The target was a DUF600 family protein from Periweissella cryptocerci; the sequence used may represent just one domain of it.

Target sequence: MLENELAPLYNELSNEVIITIPKDWTEVHYLGEVESQEKSTASIFYFKEKNGNNNFIRSNDIPDIYNVSEAEYDKHIDNMDTIIVKMYREFIDNKQAPWDQIKMSLTPDGKFNVDFIYGALQNMETRLMNL

Starting design, a 75-residue minibinder: MVLEKFKNKFPDIASIKEVEYPNVVKIFIKLDAGRKAAKKIVKEIKADPEFKEKYGDRAEFLVKYPGSGTPQFIQ

The two are predicted to dock like this:
Amino acid sequence: MLENELAPLYNELSNEVIITIPKDWTEVHYLGEVESQEKSTASIFYFKEKNGNNNFIRSNDIPDIYNVSEAEYDKHIDNMDTIIVKMYREFIDNKQAPWDQIKMSLTPDGKFNVDFIYGALQNMETRLMNL
Amino acid sequence: MVLEKFKNKFPDIASIKEVEYPNVVKIFIKLDAGRKAAKKIVKEIKADPEFKEKYGDRAEFLVKYPGSGTPQFIQ
Repeated sequence: MLENELAPLYNELSNEVIITIPKDWTEVHYLGEVESQEKSTASIFYFKEKNGNNNFIRSNDIPDIYNVSEAEYDKHIDNMDTIIVKMYREFIDNKQAPWDQIKMSLTPDGKFNVDFIYGALQNMETRLMNL
Repeated sequence: MVLEKFKNKFPDIASIKEVEYPNVVKIFIKLDAGRKAAKKIVKEIKADPEFKEKYGDRAEFLVKYPGSGTPQFIQ
């Protein structure tokens, strides 16, 4: 059953996102995308620092802001991409319609919300800039 | 083509291409330089007047550089 296969993957993804952030945070919004024409995957997330200025920080600025090694950041992103490829394959293996975006929202209490978006590349409102 | 000039301007660009969707254009770059160069190159491409006129804010950049396993979103 698809949900049984996805549950451990949700936990793996949330854990990988969390360990990438080197500061306490109040909310995280992850975006993963599977682009079918180039057969590529990509991950990015945005978060707010606890006790920060209420602005979102892009994950790809983490090495610059916190002096985290670029290799360490790249490895975490590669791991996120591997996890969502497994999720994508689970949909295919269960004969479910394939999505092109996954969104995950996290709070510090360990709760998360996951949305699968279909046809996101065809719709402006679901682009990267729309958290 | 607007994108071809950037291969000449930035020797580190091994390839640059677009995939067009109705409301977004994906710009895929294969780069022979690291992540910091990728951020600088993307910033300079976005500032280019011909690029701005053709793509505006519709472009999303995906850059594969040595050290990344997959293309990375670069803003």

The site spanned target strands (Glu33, Glu35, Ser40 to Ile44), loops (Gln37, Glu38, Leu121 to Asn123) and helices (Asn60 to Asp64, Glu70 to Asp81). All structures and binding outcomes here came from computation, and none was measured. Each design carried one substitution in the best binder so far, called the parent.

## Design 1: Lys26Ile

Swapping in Lys26Ile was predicted to leave a far weaker binder. Lys26, on the binder's second strand, had formed a salt bridge with target Glu33, and the variant could not be placed confidently. Isoleucine cannot pair with a carboxylate, so the lost charge was the likely cause.

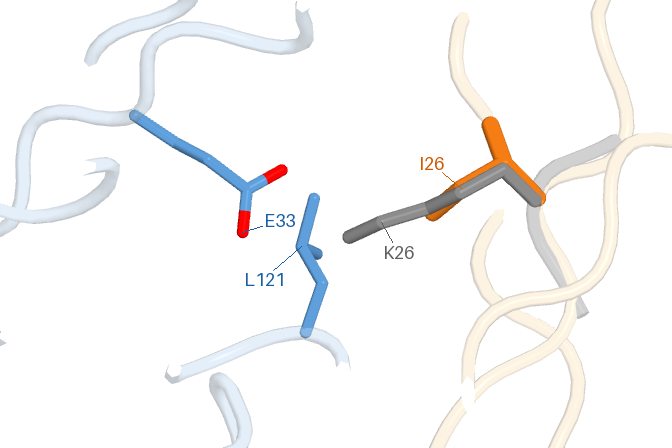
Lys26Ile laid onto the parent's pose near target Glu33 and Leu121, with the old side chain gray, the new one orange and target residues blue. Dashes in these pictures mark polar contacts in a single prediction; only those that persist from model to model count as bonds in the text.

## Design 2: Val24Trp

The Val24Trp variant brought no predicted gain or loss. Val24, on the same strand, had only grazed target Leu121. Tryptophan hydrogen-bonded to the backbone of target Ala120 and lay against Gln122 and Asn123, while binder Thr70 gained a hydrogen bond to target Asp78. However, binder Tyr21 and Pro71 lost their packing against target Leu121 and Ser40, respectively, perhaps cancelling the benefit. The parent stayed.

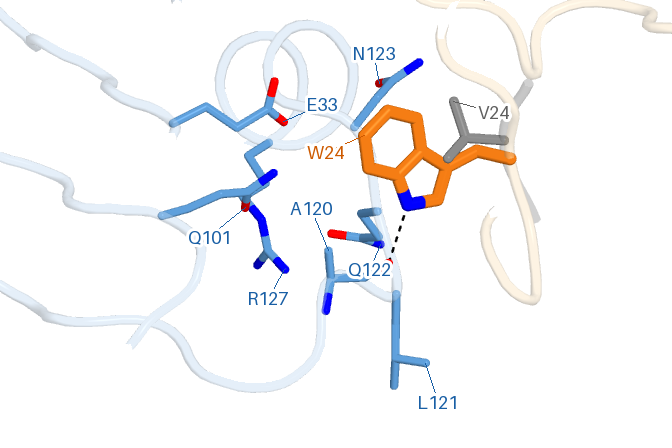
Val24Trp beside target Ala120, Leu121, Gln122 and Asn123.

## Design 3: Phe28Asn

With Phe28Asn, predicted binding got worse. Phe28, also on the second strand, had rested against target Glu35 and Glu38, and no reliable pose emerged without it. Glutamate has nonpolar carbons behind its charged tip, which a broad ring probably covered better than a small amide could.

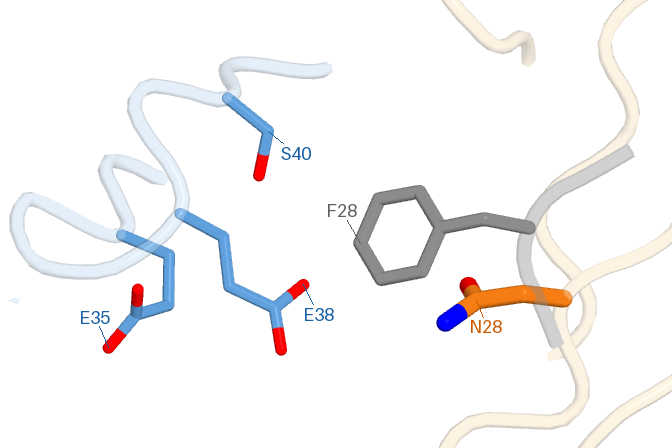
Phe28Asn with target Glu35, Glu38 and Ser40.

## Design 4: Gln75Arg

Introducing Gln75Arg gave a much weaker binder in the prediction. Gln75, the binder's last residue, had hydrogen-bonded to target Asn60 and leaned on Arg58. The variant's placement was uncertain. Although the site was acidic overall, arginine here would have sat beside a target arginine, so repulsion or extra length may have spoiled the fit.

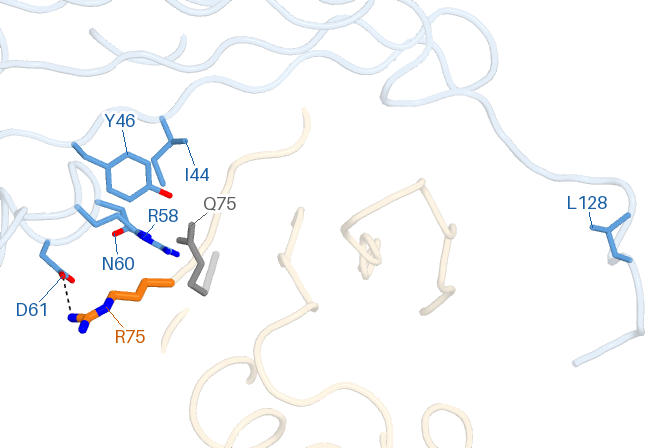
Gln75Arg near target Tyr46, Arg58 and Asn60.

## Design 5: Tyr21Phe

The Tyr21Phe variant was dropped, with far worse predicted binding. Tyr21, on the binder's first strand, had hydrogen-bonded to target Glu35 and Gln37 while touching Leu121. Phenylalanine kept the ring and lacked only the hydroxyl, yet yielded no dependable pose, suggesting that those hydrogen bonds helped anchor the strand.

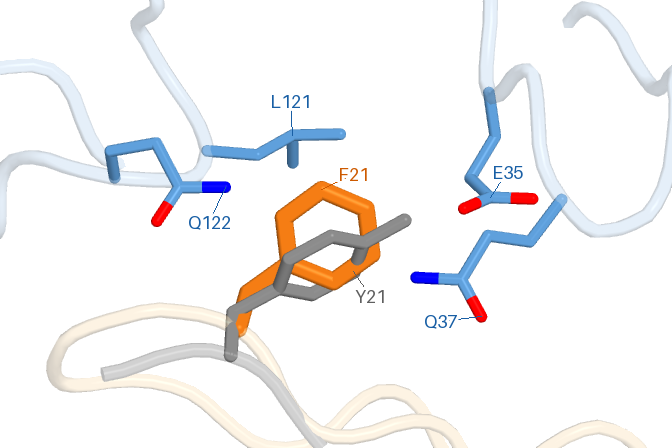
Tyr21Phe superimposed on the parent's pose, with target Glu35, Gln37 and Leu121.

## Design 6: Lys39Glu

When it came to Lys39Glu, computed binding fell sharply. Lys39, on the binder's second helix, had made salt bridges with target Asp61 and Asp64. The variant found no convincing position on the target, probably because reversing the charge turned attraction into repulsion.

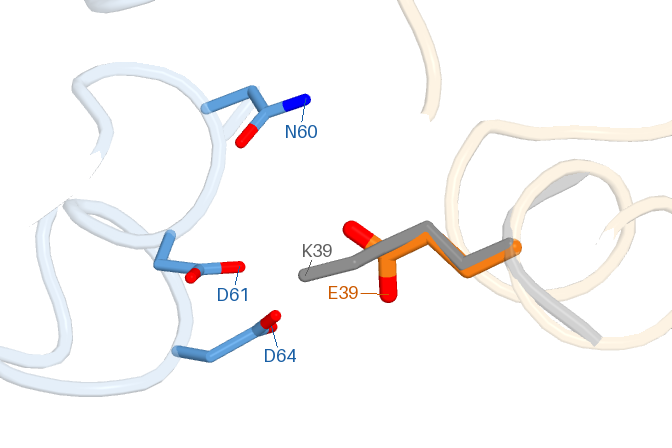
Lys39Glu laid onto the parent's pose, with target Asn60, Asp61 and Asp64.

## Design 7: Phe28Pro

Swapping in Phe28Pro left a weaker predicted binder. As with asparagine, the ring that had covered target Glu35 and Glu38 was gone and the pose was uncertain. Proline can also disrupt a strand because it lacks a backbone NH, but the missing aromatic surface was the simplest explanation for both results.

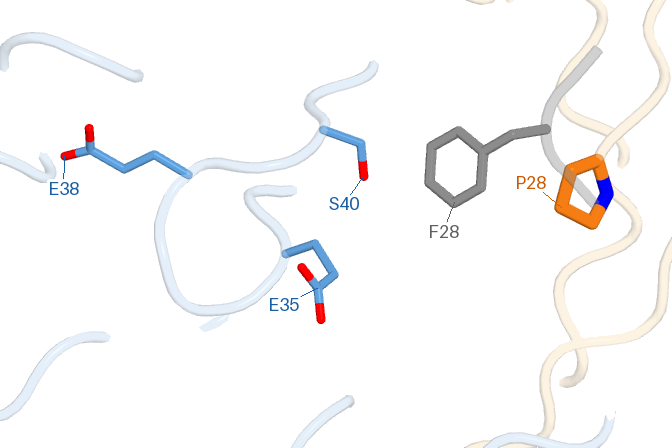
Phe28Pro with target Glu35, Glu38 and Ser40.

## Design 8: Asn23Asp

The Asn23Asp variant was predicted to bind worse and was set aside. Asn23, in a binder loop, had only brushed target Gln122 and Asn123, and aspartate made no lasting contact. So small a change in contacts did not explain the result, though added negative charge may have been unwelcome near an acidic surface.

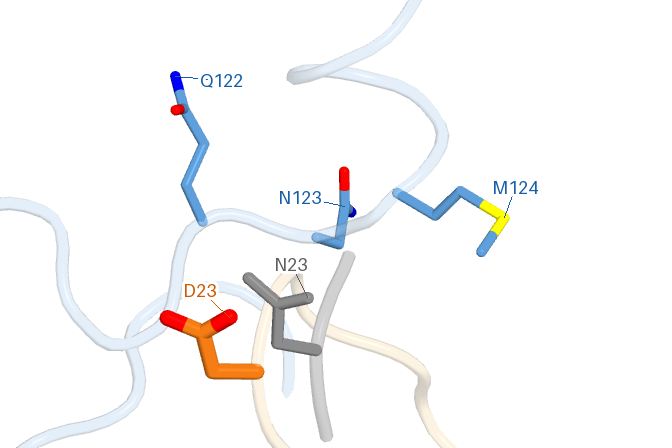
Asn23Asp near target Gln122, Asn123 and Met124.

## Design 9: Val19Lys

With Val19Lys, predicted binding stayed about where it was. Val19, on the first strand, had packed against target Gln37 and Glu38. Lysine still touched Glu38, now with a salt bridge, and hydrogen-bonded to Gln37, while binder Pro71 lost contact with target Ser40. Binder Lys17 already paired with Glu38, so another charge may have added little. The parent was retained.

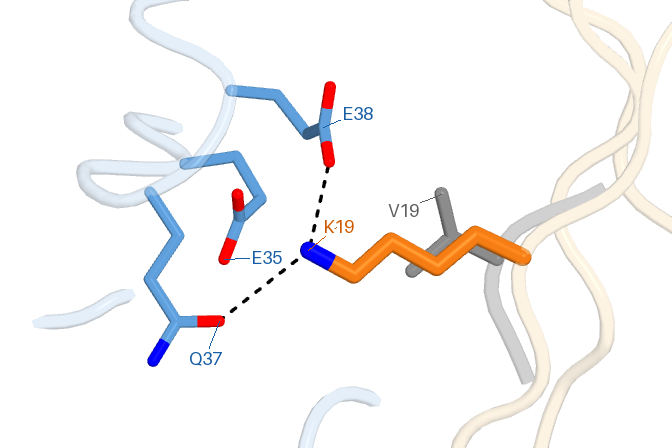
Val19Lys with target Glu35, Gln37 and Glu38.

## Design 10: Gln72Asp

Introducing Gln72Asp was expected to make a far weaker binder. Gln72, in the binder's C-terminal loop, had lain against target Ile77, and the variant could not be positioned reliably. Aspartate offered less reach toward Ile77 and would have brought negative charge near target Asp74 and Asp78, a plausible source of repulsion.

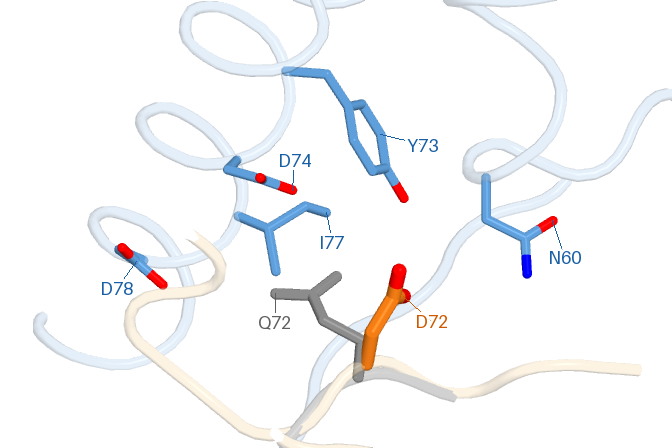
Gln72Asp superimposed on the parent's pose, with target Asp74, Ile77 and Asp78.

## Design 11: Phe73Tyr

The Phe73Tyr variant came out roughly level in predicted binding and was not carried forward. Binder Phe73 had nestled against target Glu33, Ala42, Ser43 and Ile44. Tyrosine hydrogen-bonded to Glu33, kept the other packing and the backbone hydrogen bond to target Asn60, and also reached Met124. Binder Thr70 gained a hydrogen bond to target Asp78. Either ring apparently served, perhaps because the hydroxyl's new bond only repaid the cost of shedding water.

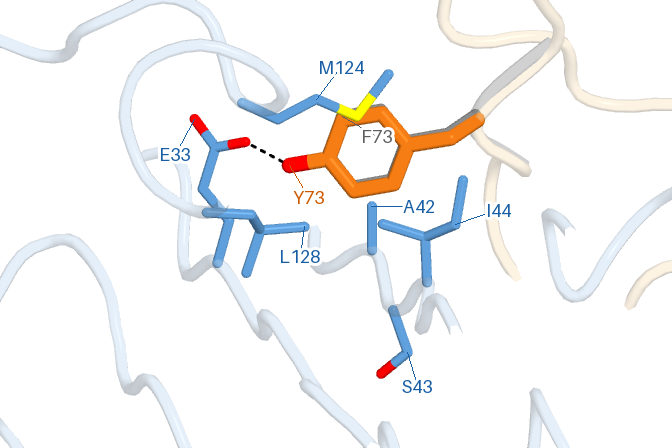
Phe73Tyr with target Glu33, Ala42, Ser43, Ile44 and Met124.

## Design 12: Thr70Ser

When it came to Thr70Ser, predicted binding got better. Thr70, in the C-terminal loop, had touched and hydrogen-bonded to target Asp81. Serine bonded to target Thr41 instead, and binder Gln75 gained packing against target Met124. Losing a methyl group may have let the loop settle more comfortably, though the contacts alone did not establish why. This design became the parent.

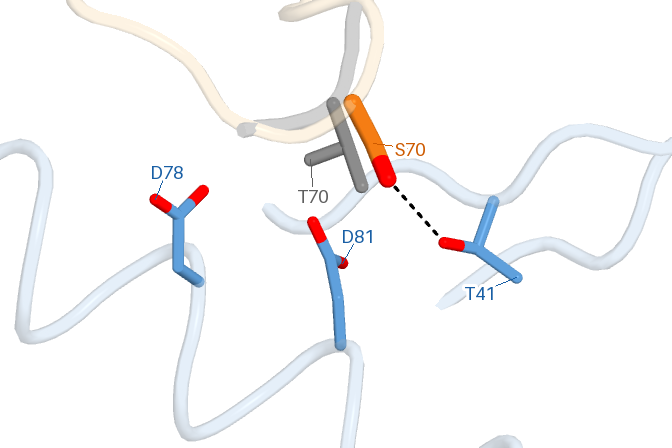
Thr70Ser with target Thr41, Asp78 and Asp81.

## Design 13: Gln72Arg

Swapping in Gln72Arg produced a stronger predicted binder. In the new parent, Gln72 had hydrogen-bonded to target Asp74 and rested on Ile77. Arginine kept the Ile77 contact, bonded to the Asp74 backbone and formed salt bridges with Asp74 and Asp78. A long, positive side chain seemed to suit this acidic helix, consistent with the poor showing of aspartate.

Binder Ser70 also traded target Thr41 for hydrogen bonds with Asp78 and Asp81. Binder Val19 lost contact with target Gln37, and binder Lys39 lost a hydrogen bond to the target's Asn60 backbone. Thr70Ser/Gln72Arg became the parent.

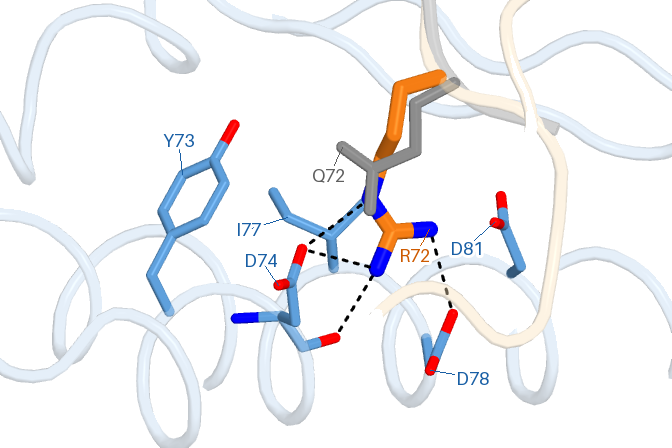
Gln72Arg with target Asp74, Ile77, Asp78 and Asp81.

## Design 14: Lys36Met

The Lys36Met variant showed no clear predicted gain or loss, so the parent stood. Lys36, on the second helix, had formed a salt bridge with target Asp64 in the starting design, but in this parent it only skimmed Asp64 and Glu70. Methionine likewise grazed Asp64, and binder Tyr21 gained packing against target Gln37. The charge was apparently dispensable by this stage.

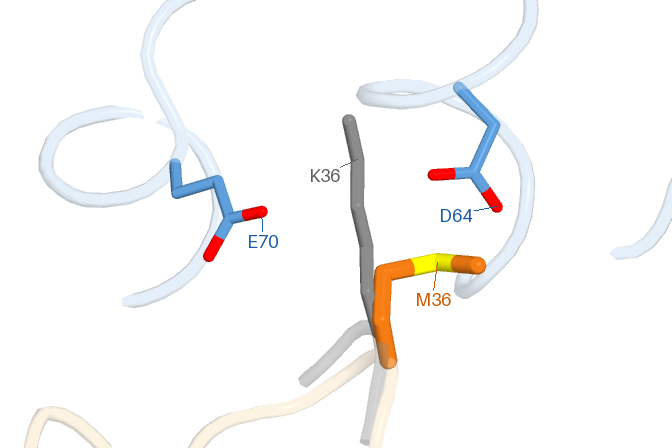
Lys36Met near target Asp64 and Glu70.

## Design 15: Phe73Arg

With Phe73Arg, modelled binding got much worse. The binder's ring had sat against target Glu33, Ala42, Ser43 and Ile44, and arginine gave no trustworthy pose. Since tyrosine had been tolerated, this patch probably needed an aromatic surface that a flexible, charged side chain could not supply, even with Glu33 nearby.

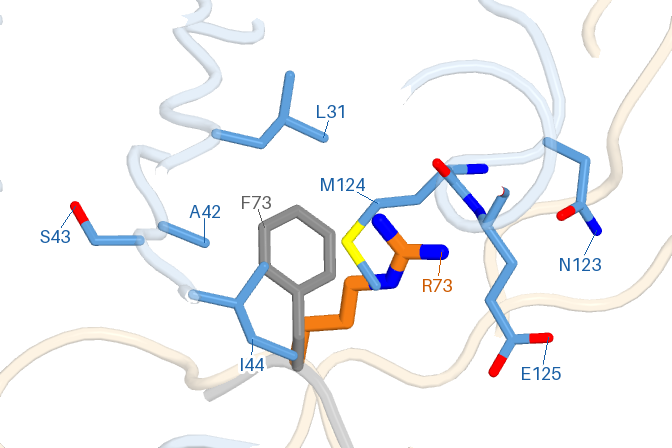
Phe73Arg laid onto the parent's pose, with target Ala42, Ser43 and Ile44.

## Design 16: Ile74Ala

Introducing Ile74Ala left a far weaker binder in the prediction. Binder Ile74 had made only glancing contact with target Asn60, and alanine made none consistently. These contacts did not account for so large a loss; isoleucine may have braced the loop that presented its neighbours to the target.

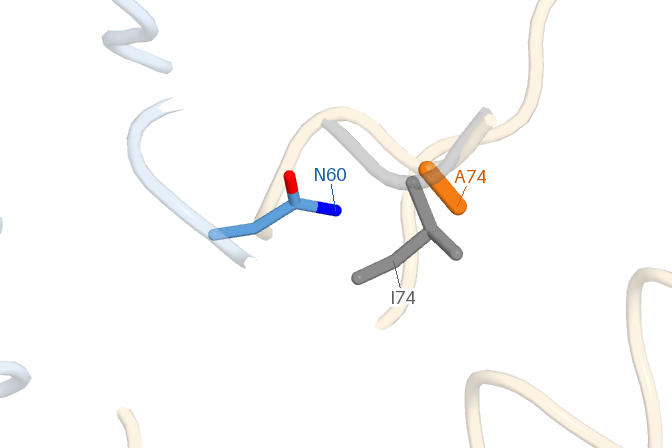
Ile74Ala near target Asn60.

## What the predictions favored

The best design was Thr70Ser/Gln72Arg, with a confidently modelled interface and far better predicted binding than the starting design.

Final sequence: MVLEKFKNKFPDIASIKEVEYPNVVKIFIKLDAGRKAAKKIVKEIKADPEFKEKYGDRAEFLVKYPGSGSPRFIQ

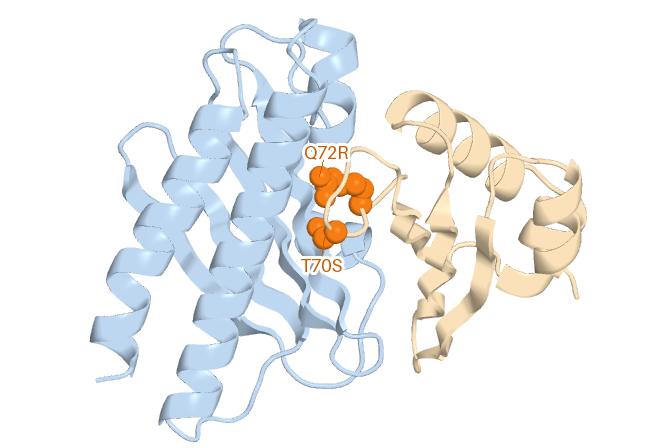
The final complex, with the target pale blue, the binder pale orange and the side chains changed from the start shown as orange spheres.

The predictions favored positive binder side chains directly facing target acids: Lys26 at Glu33, Lys39 at Asp61 and Asp64, and Arg72 at Asp74 and Asp78. Binder Lys17 and Arg35 also formed salt bridges but were never varied. Aromatic rings were preferred at binder position 28, against target Glu38, and at 73, against target Ala42 to Ile44. Polar anchors completed the interface: binder Tyr21 with its hydroxyl at target Glu35, the small Ser70 at Asp78 and Asp81, and Gln75 at Tyr46 and Asn60.

The predictions argued against acids at binder positions 23, 39 and 72, arginine at 73 or 75, and trimming Ile74, however peripheral it looked. Extra contacts at 19 and 24 brought no clear predicted benefit, and positive charge helped only where it had both suitable partners and, apparently, room to fit.